Substitutions in an antibody Fv against the exodeoxyribonuclease 7 small subunit

Target, the exodeoxyribonuclease 7 small subunit from Actinomycetes (residues unprefixed): MSSPGQNGASDTGDPGLTGDRPEAGTQSYEQARDELAQVVTALETGGLSLEESLALWERGEDLAAHCQGLLDGARARLDARLDPPD

Starting Fv (heavy chain H: and light chain L:, each numbered sequentially): VH: QVQLQQSGAELVKPGASVKLSCKASGYTLTGAIIYWVKQRPGQGLEWIGEIVPILGITNFNEKFKSKATLTVDKSSSTAYMQLSSLTSEDSAVYYCTRGKYFAYWGQGTLVTVSA VL: DIQMTQSPASLSVSVGETVTITCRASENVYNNVAWYQQKQGKSPQLLVYAANNLEDGVPSRFSGSGSGTQYSLKINSLQSEDFGSYYCQHHYGIRATFGGGTKLEIK

In silico complex, binder last:
């Protein structure tokens, strides 16, 4: 499960990563990335109807957006840790 | 026209399993992703999960990951959802839908779990 | 998972009034939002997709708006057939989540 990034002011002197903070977002990222690769391969291989190709293309766009969102969240968490308030 | 015809109502005992069907017509089953939605009586809608029929890939709401199994049979143009280890909390109407924005819905299948 | 907080949970209004239902996502969902109407005993029906696109056949008194984390469904000049339940939904990435719903009743 991806954690939404929290910018800014939540650090209170503890370095911030809990040992339990699952990298569910990391595994979700890898799951989405792997599915995206399968979508791309299917589109490149050919033999799909127009309807099937459009469905996979739409799915690929959604997967790419999801991956980008997870990467953006990870960057925000890293930025917050590197520049803590106070 | 695009239609999703779901199987009839089920009356089942706790602990059993049930397999619900969703027959697609008016389009090629592999031409859209199939989604499943739960609605308990008087309650809101819950997304259960999805199956990408051309790839066979499934994704689930974590709440339902161990409850539901999604499959397709391309030759009969039918998607299936199996619900296992039924409890009274599983008594609900279950819908299938297709496409990212759920423009087409089946009529729903009522599952009643009674001791 | 991204949560969708829908408000109000219920609303009692008269025919002819204008209604706004809101939905707040816990993270940016990049306009991957849909709105549905459900009449009692029936399947839900799509009203709006991609935040602000009206589905074919839906009356123009319905409109969707919003971006980022804030989305709204507006019903101008309510008709008697508009009473029922309304749900927002995000479908961002490989997950989808419905809002809790709004029951729209005749005052």
């Amino acid at each position: 499960m991806s954690s939404p990034g929290q910018n800014g002011a939540s650090d209170t002197g503890d370095p911030g990563l809990t040992g339990d903070r699952p990298e569910a977002g990391t595994q979700s990222y890898e799951q989405a990335r792997d599915e995206l690769a399968q979508v791309v391969t299917a589109l490149e291989t050919g033999g799909l109807s127009l309807e099937e190709s459009l469905a996979l293309w739409e799915r690929g766009e959604d997967l790419a957006a999801h991956c980008q969102g997870l990467l953006d969240g990870a960057r925000a968490r890293l930025d917050a840790r590197l520049d803590p308030p106070d | 026209q695009v239609q999703l015809q779901q199987s009839g109502a089920e009356l089942v005992k706790p602990g059993a399993s049930v397999k619900l069907s969703c027959k697609a017509s008016g389009y090629t089953l592999t031409g859209a992703i199939i989604y499943w939605v739960k609605q308990r009586p008087g309650q809101g809608l819950e997304w259960i999960g999805e199956i990408v029929p051309i790839l066979g890939i499934t994704n689930f709401n974590e709440k339902f990951k161990s409850k539901a199994t999604l499959t397709v049979d391309k030759s009969s143009s039918t998607a299936y959802m199996q619900l296992s280890s039924l409890t009274s909390e599983d008594s609900a109407v279950y819908y299938c839908t297709r496409g990212k924005y759920f423009a087409y819905w089946g009529q729903g299948t009522l599952v009643t779990v009674s001791a | 998972d991204i949560q969708m907080t829908q408000s109000p949970a219920s609303l009692s209004v008269s025919v002819g009034e204008t209604v706004t239902i809101t939905c707040r996502a816990s993270e940016n969902v990049y306009n991957n939002v849909a709105w549905y109407q459900q009449k009692q005993g029936k399947s839900p029906q799509l009203l709006v997709y991609a935040a602000n696109n009206l589905e074919d056949g839906v009356p123009s008194r319905f409109s969707g708006s919003g971006s980022g984390t804030q989305y709204s469904l507006k019903i101008n000049s309510l008709q008697s057939e508009d009473f029922g339940s309304y749900y927002c939904q995000h479908h961002y990435g490989i997950r989808a989540t419905f809002g809790g719903g709004t029951k729209l009743e005749i005052k």

All structures and binding outcomes here are computer predictions, not measurements.

1. The first candidate carried L:Ile94→Leu in CDR-L3, where isoleucine lay against the target's helical Leu63 and His66. Predicted binding was essentially unchanged, so the starting design remained the current lead. Leucine kept both contacts and reached Gln27 and Asp62, but the pose shifted and H:Asn59 lost its hydrogen bond to Glu35. The two similarly sized hydrophobic side chains seemed interchangeable here.

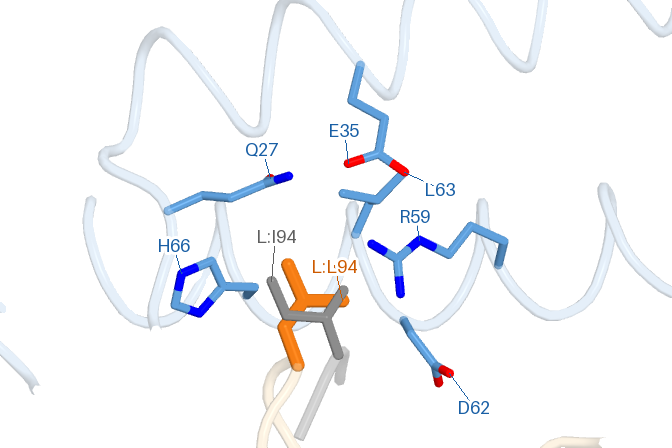
L:Ile94→Leu near Gln27, Asp62, Leu63 and His66, with the old side chain gray, the new one orange and target residues blue. The close-ups each come from a single predicted structure, whose polar contacts are dashed; the text counts only contacts that most of the models share.

2. L:Gly93→Leu added a side chain where glycine had only grazed Arg59, Asp62 and His66. The result was a predicted loss, and the substitution was dropped. Leucine rested on His66 and the pose moved, perhaps because the loop could not accommodate the extra bulk in its original position.

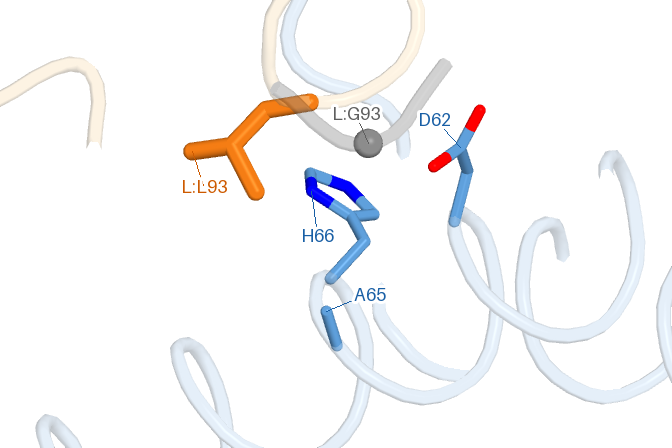
L:Gly93→Leu with target Asp62, Ala65 and His66.

3. Next came H:Ala32→Gly + H:Lys100→Tyr + L:Glu27→Asp. In CDR-H1, the alanine brushed Ala55; in CDR-H3, the lysine lay along Glu58 and formed a salt bridge with Asp62; the CDR-L1 glutamate had no stable contact. A large predicted loss ruled the set out. The pose shifted, glycine still brushed Ala55, and neither tyrosine nor aspartate held the target. Removing a positive charge from an acidic patch was the likeliest cause, though it was not isolated here.

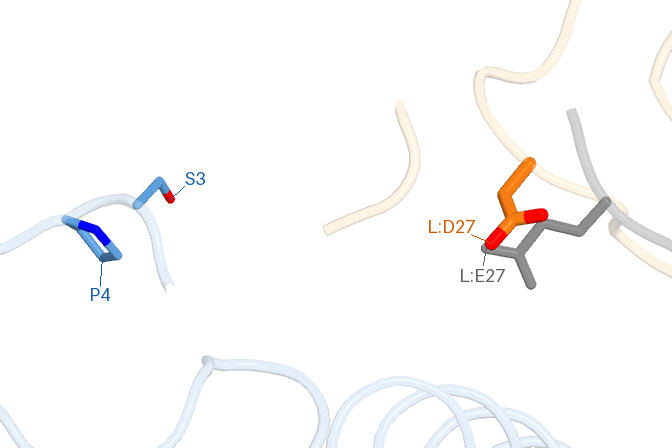
L:Glu27→Asp with target Ser3 and Pro4.

4. H:Ile57→Phe altered a CDR-H2 residue that sat against helical Glu35 and Gln38. It brought a predicted gain and became the current lead. Phenylalanine kept the same partners, its broad ring possibly covering their side-chain carbons better. The pose also adjusted: H:Val52 met Arg59 and L:Ile94 reached Gln27 and Asp62, while H:Asn59 gave up its bond to Glu35.

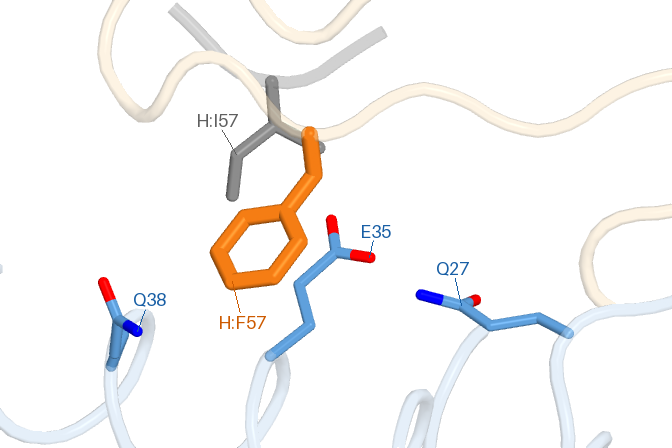
H:Ile57→Phe with target Gln27, Glu35 and Gln38.

5. This candidate combined H:Phe57→Thr + L:Gly93→Pro + L:Ile94→Leu. The phenylalanine covered Glu35 and Gln38, the glycine skimmed Asp62, Ala65 and His66, and the isoleucine touched Gln27, Arg59, Asp62, Leu63 and His66. Predicted binding held level, and the current lead stayed. Threonine traded the Gln38 contact for a hydrogen bond to Glu35, proline settled on Ala65 and His66, and leucine kept Gln27, Leu63 and His66. Gains and losses may have cancelled.

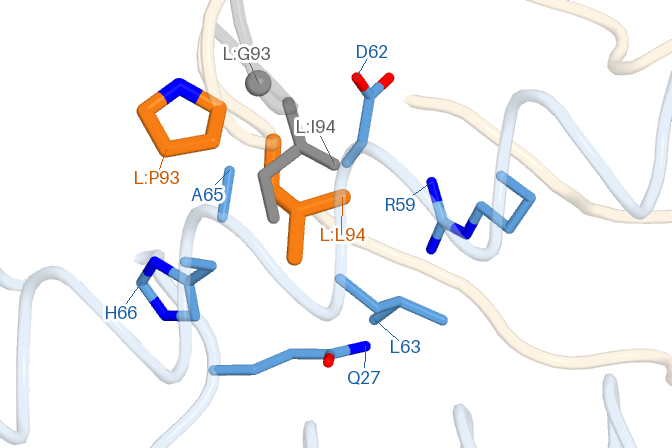
L:Ile94→Leu and L:Gly93→Pro near target Gln27, Leu63, Ala65 and His66.

6. In H:Tyr27→Lys + H:Ala32→Trp + L:Gly93→Lys, the CDR-H1 tyrosine had rested on Glu51, while the alanine and glycine only skirted Ala55 and the His66 area, respectively. The candidate was discarded after a large predicted loss. H:Lys27 formed a salt bridge with Glu51, tryptophan scarcely reached the target, and L:Lys93 met His66 and bonded through its backbone to Asp62. However, H:Lys100 lost both Glu58 and Asp62, which the new contacts apparently could not make up for.

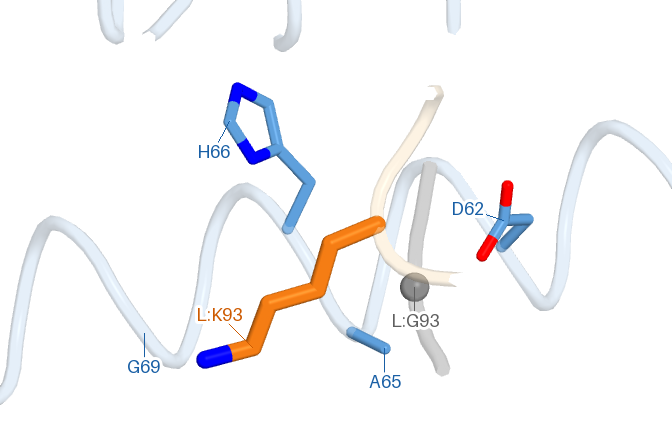
L:Gly93→Lys with target Asp62, Ala65, His66 and Gly69.

7. H:Ile33→Tyr + H:Phe57→Lys + L:Gly93→Arg replaced a CDR-H1 contact with Arg59, the ring on Glu35 and Gln38, and the glycine near His66. The predicted loss was large, and none was kept. Tyrosine added Ala55, lysine touched only Glu35, and arginine stretched from Ala65 to Gly69, hydrogen bonding to His66. In the shifted pose, H:Val52 left Arg59, H:Leu55 left Val39 and H:Lys100 left Glu58, suggesting that the longer side chains displaced existing packing.

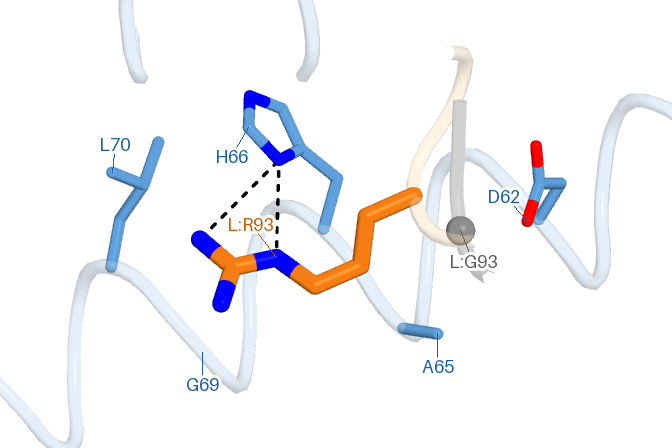
L:Gly93→Arg near target Asp62, Ala65, His66 and Gly69.

8. The next set was H:Thr28→Leu + H:Val52→Gln + L:Ile94→Leu. The CDR-H1 threonine was at the fringe of Glu51 and Glu52, the CDR-H2 valine pressed on Arg59, and the isoleucine occupied its site by Leu63. A predicted loss left the current lead in place. H:Leu28 reached Glu52, glutamine moved to Leu56, and L:Leu94 kept every partner except Arg59. The pose shifted, separating L:Tyr92 from Ala65. Since L:Leu94 had been neutral earlier, the heavy-chain substitutions were the likelier cause.

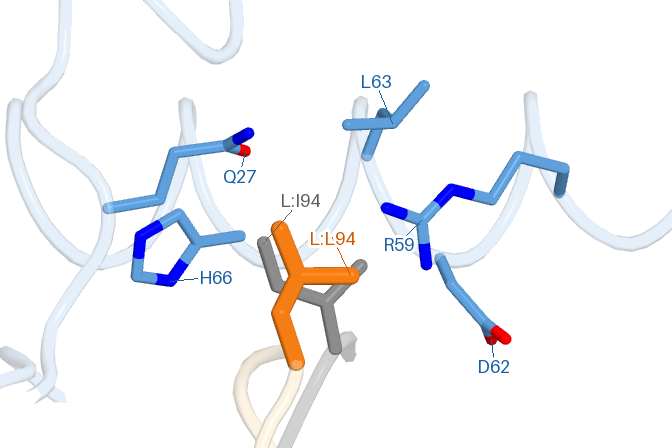
L:Ile94→Leu with target Gln27, Arg59, Asp62, Leu63 and His66.

9. L:Ile94→Leu was then tested alone on the current lead, where isoleucine touched Gln27, Arg59, Asp62, Leu63 and His66. The prediction showed no appreciable change, and it was not adopted. Leucine kept all but Arg59, and the H:Thr58 backbone bonded to Gln27, while H:Lys100 packed less against its acidic partners. The site again appeared to accept either isomer.

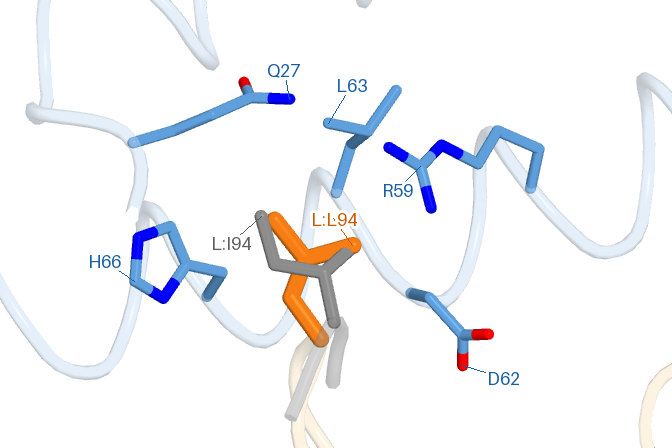
L:Ile94→Leu among target Gln27, Arg59, Asp62, Leu63 and His66.

10. H:Tyr27→Lys + H:Ala32→Ile + H:Val52→Tyr changed residues that lay on Glu51, near Ala55 and on Arg59, respectively. This gave a large predicted loss and was set aside. The complex could not be modelled reliably, so no contacts explain the result. Crowding from two enlarged side chains is only a guess.

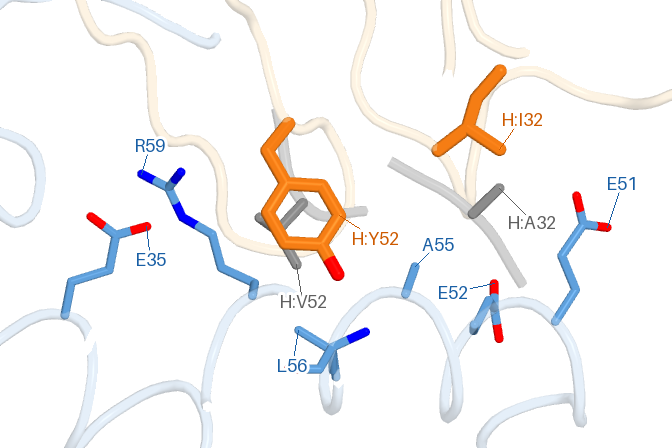
H:Val52→Tyr and H:Ala32→Ile near target Glu52, Ala55, Leu56 and Arg59.

11. L:Tyr92→Asp replaced the CDR-L3 ring that lay on helical Ala65. A predicted loss followed, so tyrosine stayed. Aspartate only grazed Asp62 and His66, the pose moved, and H:Lys100 came off Glru58's side chain. A short, negative residue probably made a poor cover for a methyl group on an already acidic helix.

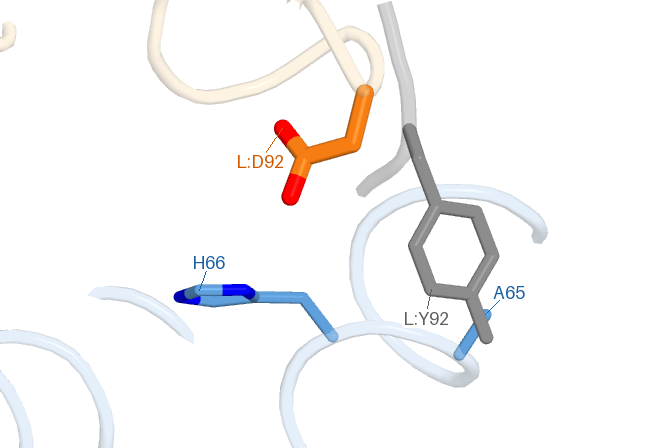
L:Tyr92→Asp with target Ala65 and His66.

12. H:Phe57→Thr + L:Ile94→Leu + L:Arg95→Leu involved the ring on Glu35 and Gln38, the isoleucine by Leu63 and His66, and a CDR-L3 arginine resting on Thr26 in a target loop. With a predicted gain, this candidate became the current lead. Threonine hydrogen bonded to Glu35, L:Leu94 kept all its partners but Arg59, and L:Leu95 stayed on Thr26. H:Thr58 and H:Asn59 gained hydrogen bonds to Gln27, although H:Leu55 lost Val39. A closer fit to the loop may explain the gain. L:Leu95 was the only previously untried substitution, but it was never tested alone.

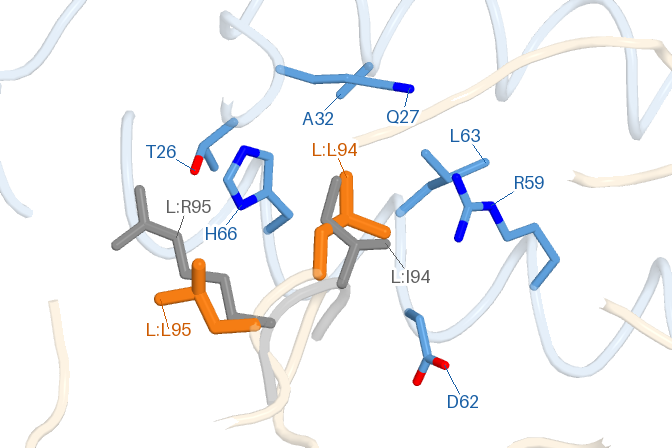
L:Ile94→Leu and L:Arg95→Leu near target Thr26, Gln27, Leu63 and His66.

13. H:Gly31→Tyr + H:Leu55→Pro + H:Thr57→Glu altered a CDR-H1 glycine just short of Glu51, Glu52 and Ala55, a CDR-H2 leucine on Gln38 and Leu56, and the threonine bonded to Glu35. The predicted loss was large, and the current lead stood. Tyrosine found Ala42, Leu48 and Leu56, but proline touched only Glu35, and glutamate moved to Gln27, possibly repelled by Glu35. H:Thr30 lost its hydrogen bond to Glu52 and H:Val52 left Arg59, so several disruptions may have contributed.

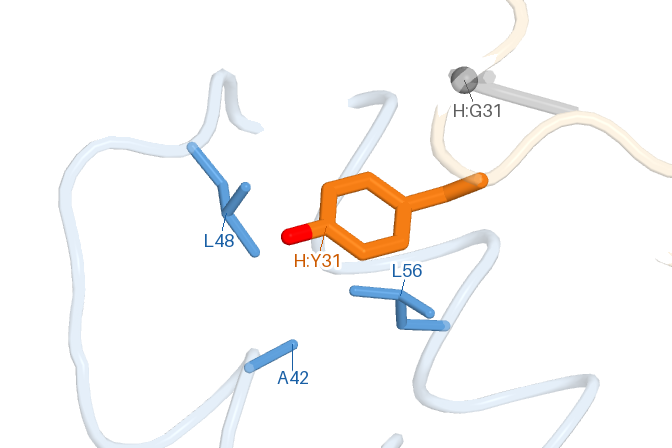
H:Gly31→Tyr with target Ala42, Leu48 and Leu56, the old binder laid onto the new pose.

14. With H:Ile54→Pro + H:Leu55→Val + L:Gly93→Ala, the CDR-H2 isoleucine had contacted Glu52 and Leu56, the leucine Gln38 and Leu56, and the glycine had lightly touched the His66 area. A large predicted loss ended this candidate. Proline kept only Leu56 and valine hardly reached the target. Alanine met Ala65 and His66 and made backbone hydrogen bonds, but H:Asn59 and framework H:Phe60 lost their bonds to Gln27 and Thr26. Shortening both hydrophobic residues probably loosened the packing around Leu56.

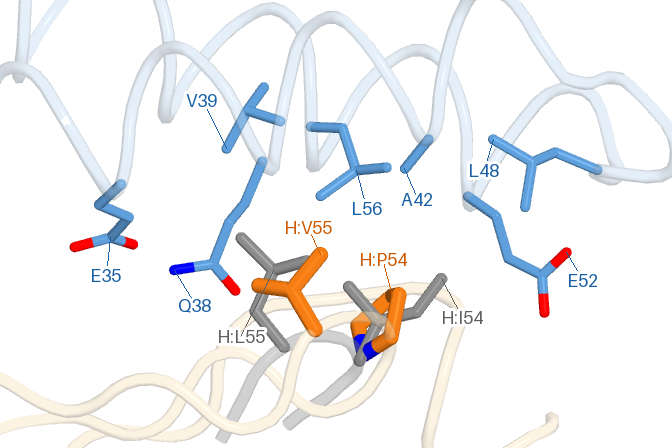
H:Leu55→Val and H:Ile54→Pro near target Gln38, Ala42, Glu52 and Leu56.

15. H:Gly31→His + L:Gly93→Arg + L:Leu94→Tyr enlarged the glycines near Glu52 and His66, along with the leucine on Gln27, Asp62, Leu63 and His66. The combination produced a large predicted loss and was not retained. Histidine lay on Glu51 and Glu52, arginine spanned Ala65 to Gly69, and tyrosine hydrogen bonded to Gln31 but left Gln27. H:Thr58, H:Asn59 and H:Phe60 lost hydrogen bonds to the target loop, perhaps because the added bulk pushed it away.

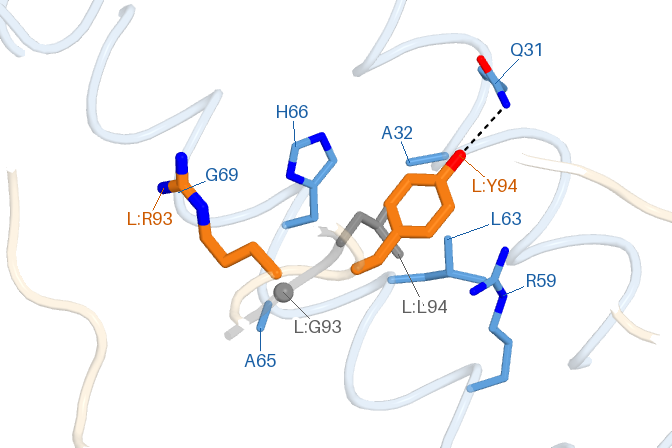
L:Leu94→Tyr and L:Gly93→Arg near target Gln31, Leu63, His66 and Gly69.

16. H:Lys100→Glu reversed the charge of the residue that lay on Glu58 and paired with Asp62. On its own it caused a large predicted loss, so lysine remained. Glutamate sat close to both acidic residues, and contacts with Thr26 and Gln27 also fell away. Repulsion had likely replaced attraction, consistent with the loss when tyrosine occupied this position in candidate 3.

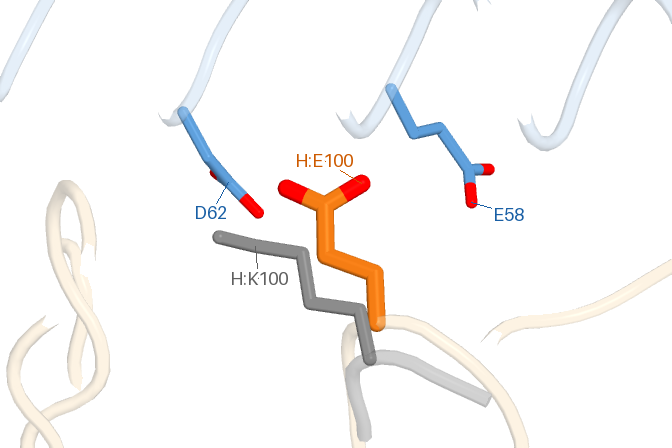
H:Lys100→Glu with target Glu58 and Asp62.

17. L:Tyr92→Val put a small hydrophobic residue in place of the ring on Ala65. It was rejected with a predicted loss. Valine made no lasting contact with the target. Together with the aspartate result, this suggested that the position needed tyrosine's reach and that hydrophobicity alone was not enough.

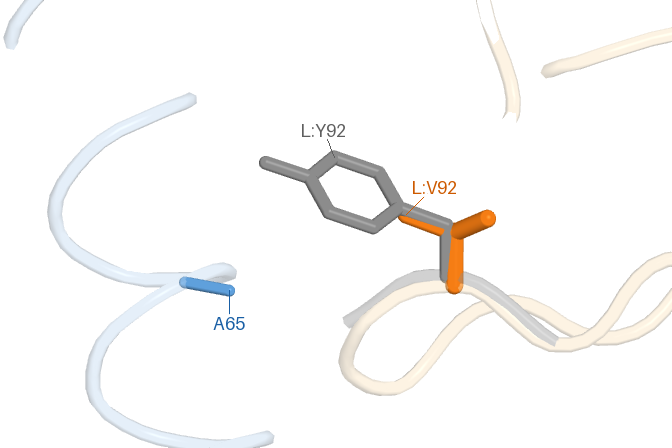
L:Tyr92→Val with target Ala65.

The best design was candidate 12, which differed from the start by H:Ile57→Thr + L:Ile94→Leu + L:Arg95→Leu. It showed a large predicted gain overall, with a confidently modelled interface.

Final design: VH: QVQLQQSGAELVKPGASVKLSCKASGYTLTGAIIYWVKQRPGQGLEWIGEIVPILGTTNFNEKFKSKATLTVDKSSSTAYMQLSSLTSEDSAVYYCTRGKYFAYWGQGTLVTVSA VL: DIQMTQSPASLSVSVGETVTITCRASENVYNNVAWYQQKQGKSPQLLVYAANNLEDGVPSRFSGSGSGTQYSLKINSLQSEDFGSYYCQHHYGLLATFGGGTKLEIK

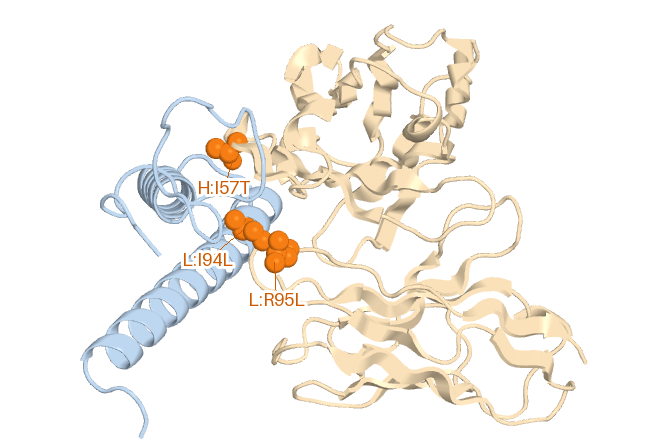
The whole final complex, with the target pale blue, the binder pale orange and the side chains that differ from the start as orange spheres.

The predictions favor a positive charge at H:100 facing Glu58 and Asp62, a position supported by a single substitution, and a long aromatic side chain at L:92 over Ala65. They also favor isoleucine or leucine at L:94 against Leu63 and His66. At H:57 beside Glu35, phenylalanine helped alone and a hydrogen-bonding threonine served in combination. Less directly, they support keeping H:Ile54 and H:Leu55 on Leu56, H:Thr30 on Glu52, and H:Ile33 and H:Val52 around Arg59, whose salt bridge with H:Glu50 was present in both the starting and final designs. The Gly25 to Gln27 loop was held by hydrogen bonds from H:Thr58, H:Asn59 and H:Phe60, with L:Leu95 packed alongside.

The predictions disfavor acidic residues at H:100 and L:92, a short side chain at L:92, and leucine at L:93. Candidates that enlarged H:31 or H:32, shortened H:54 or H:55, charged H:57, or put a long basic residue at L:93 also fared poorly, though always with other substitutions present. New contacts were often no help when they came at the expense of established ones.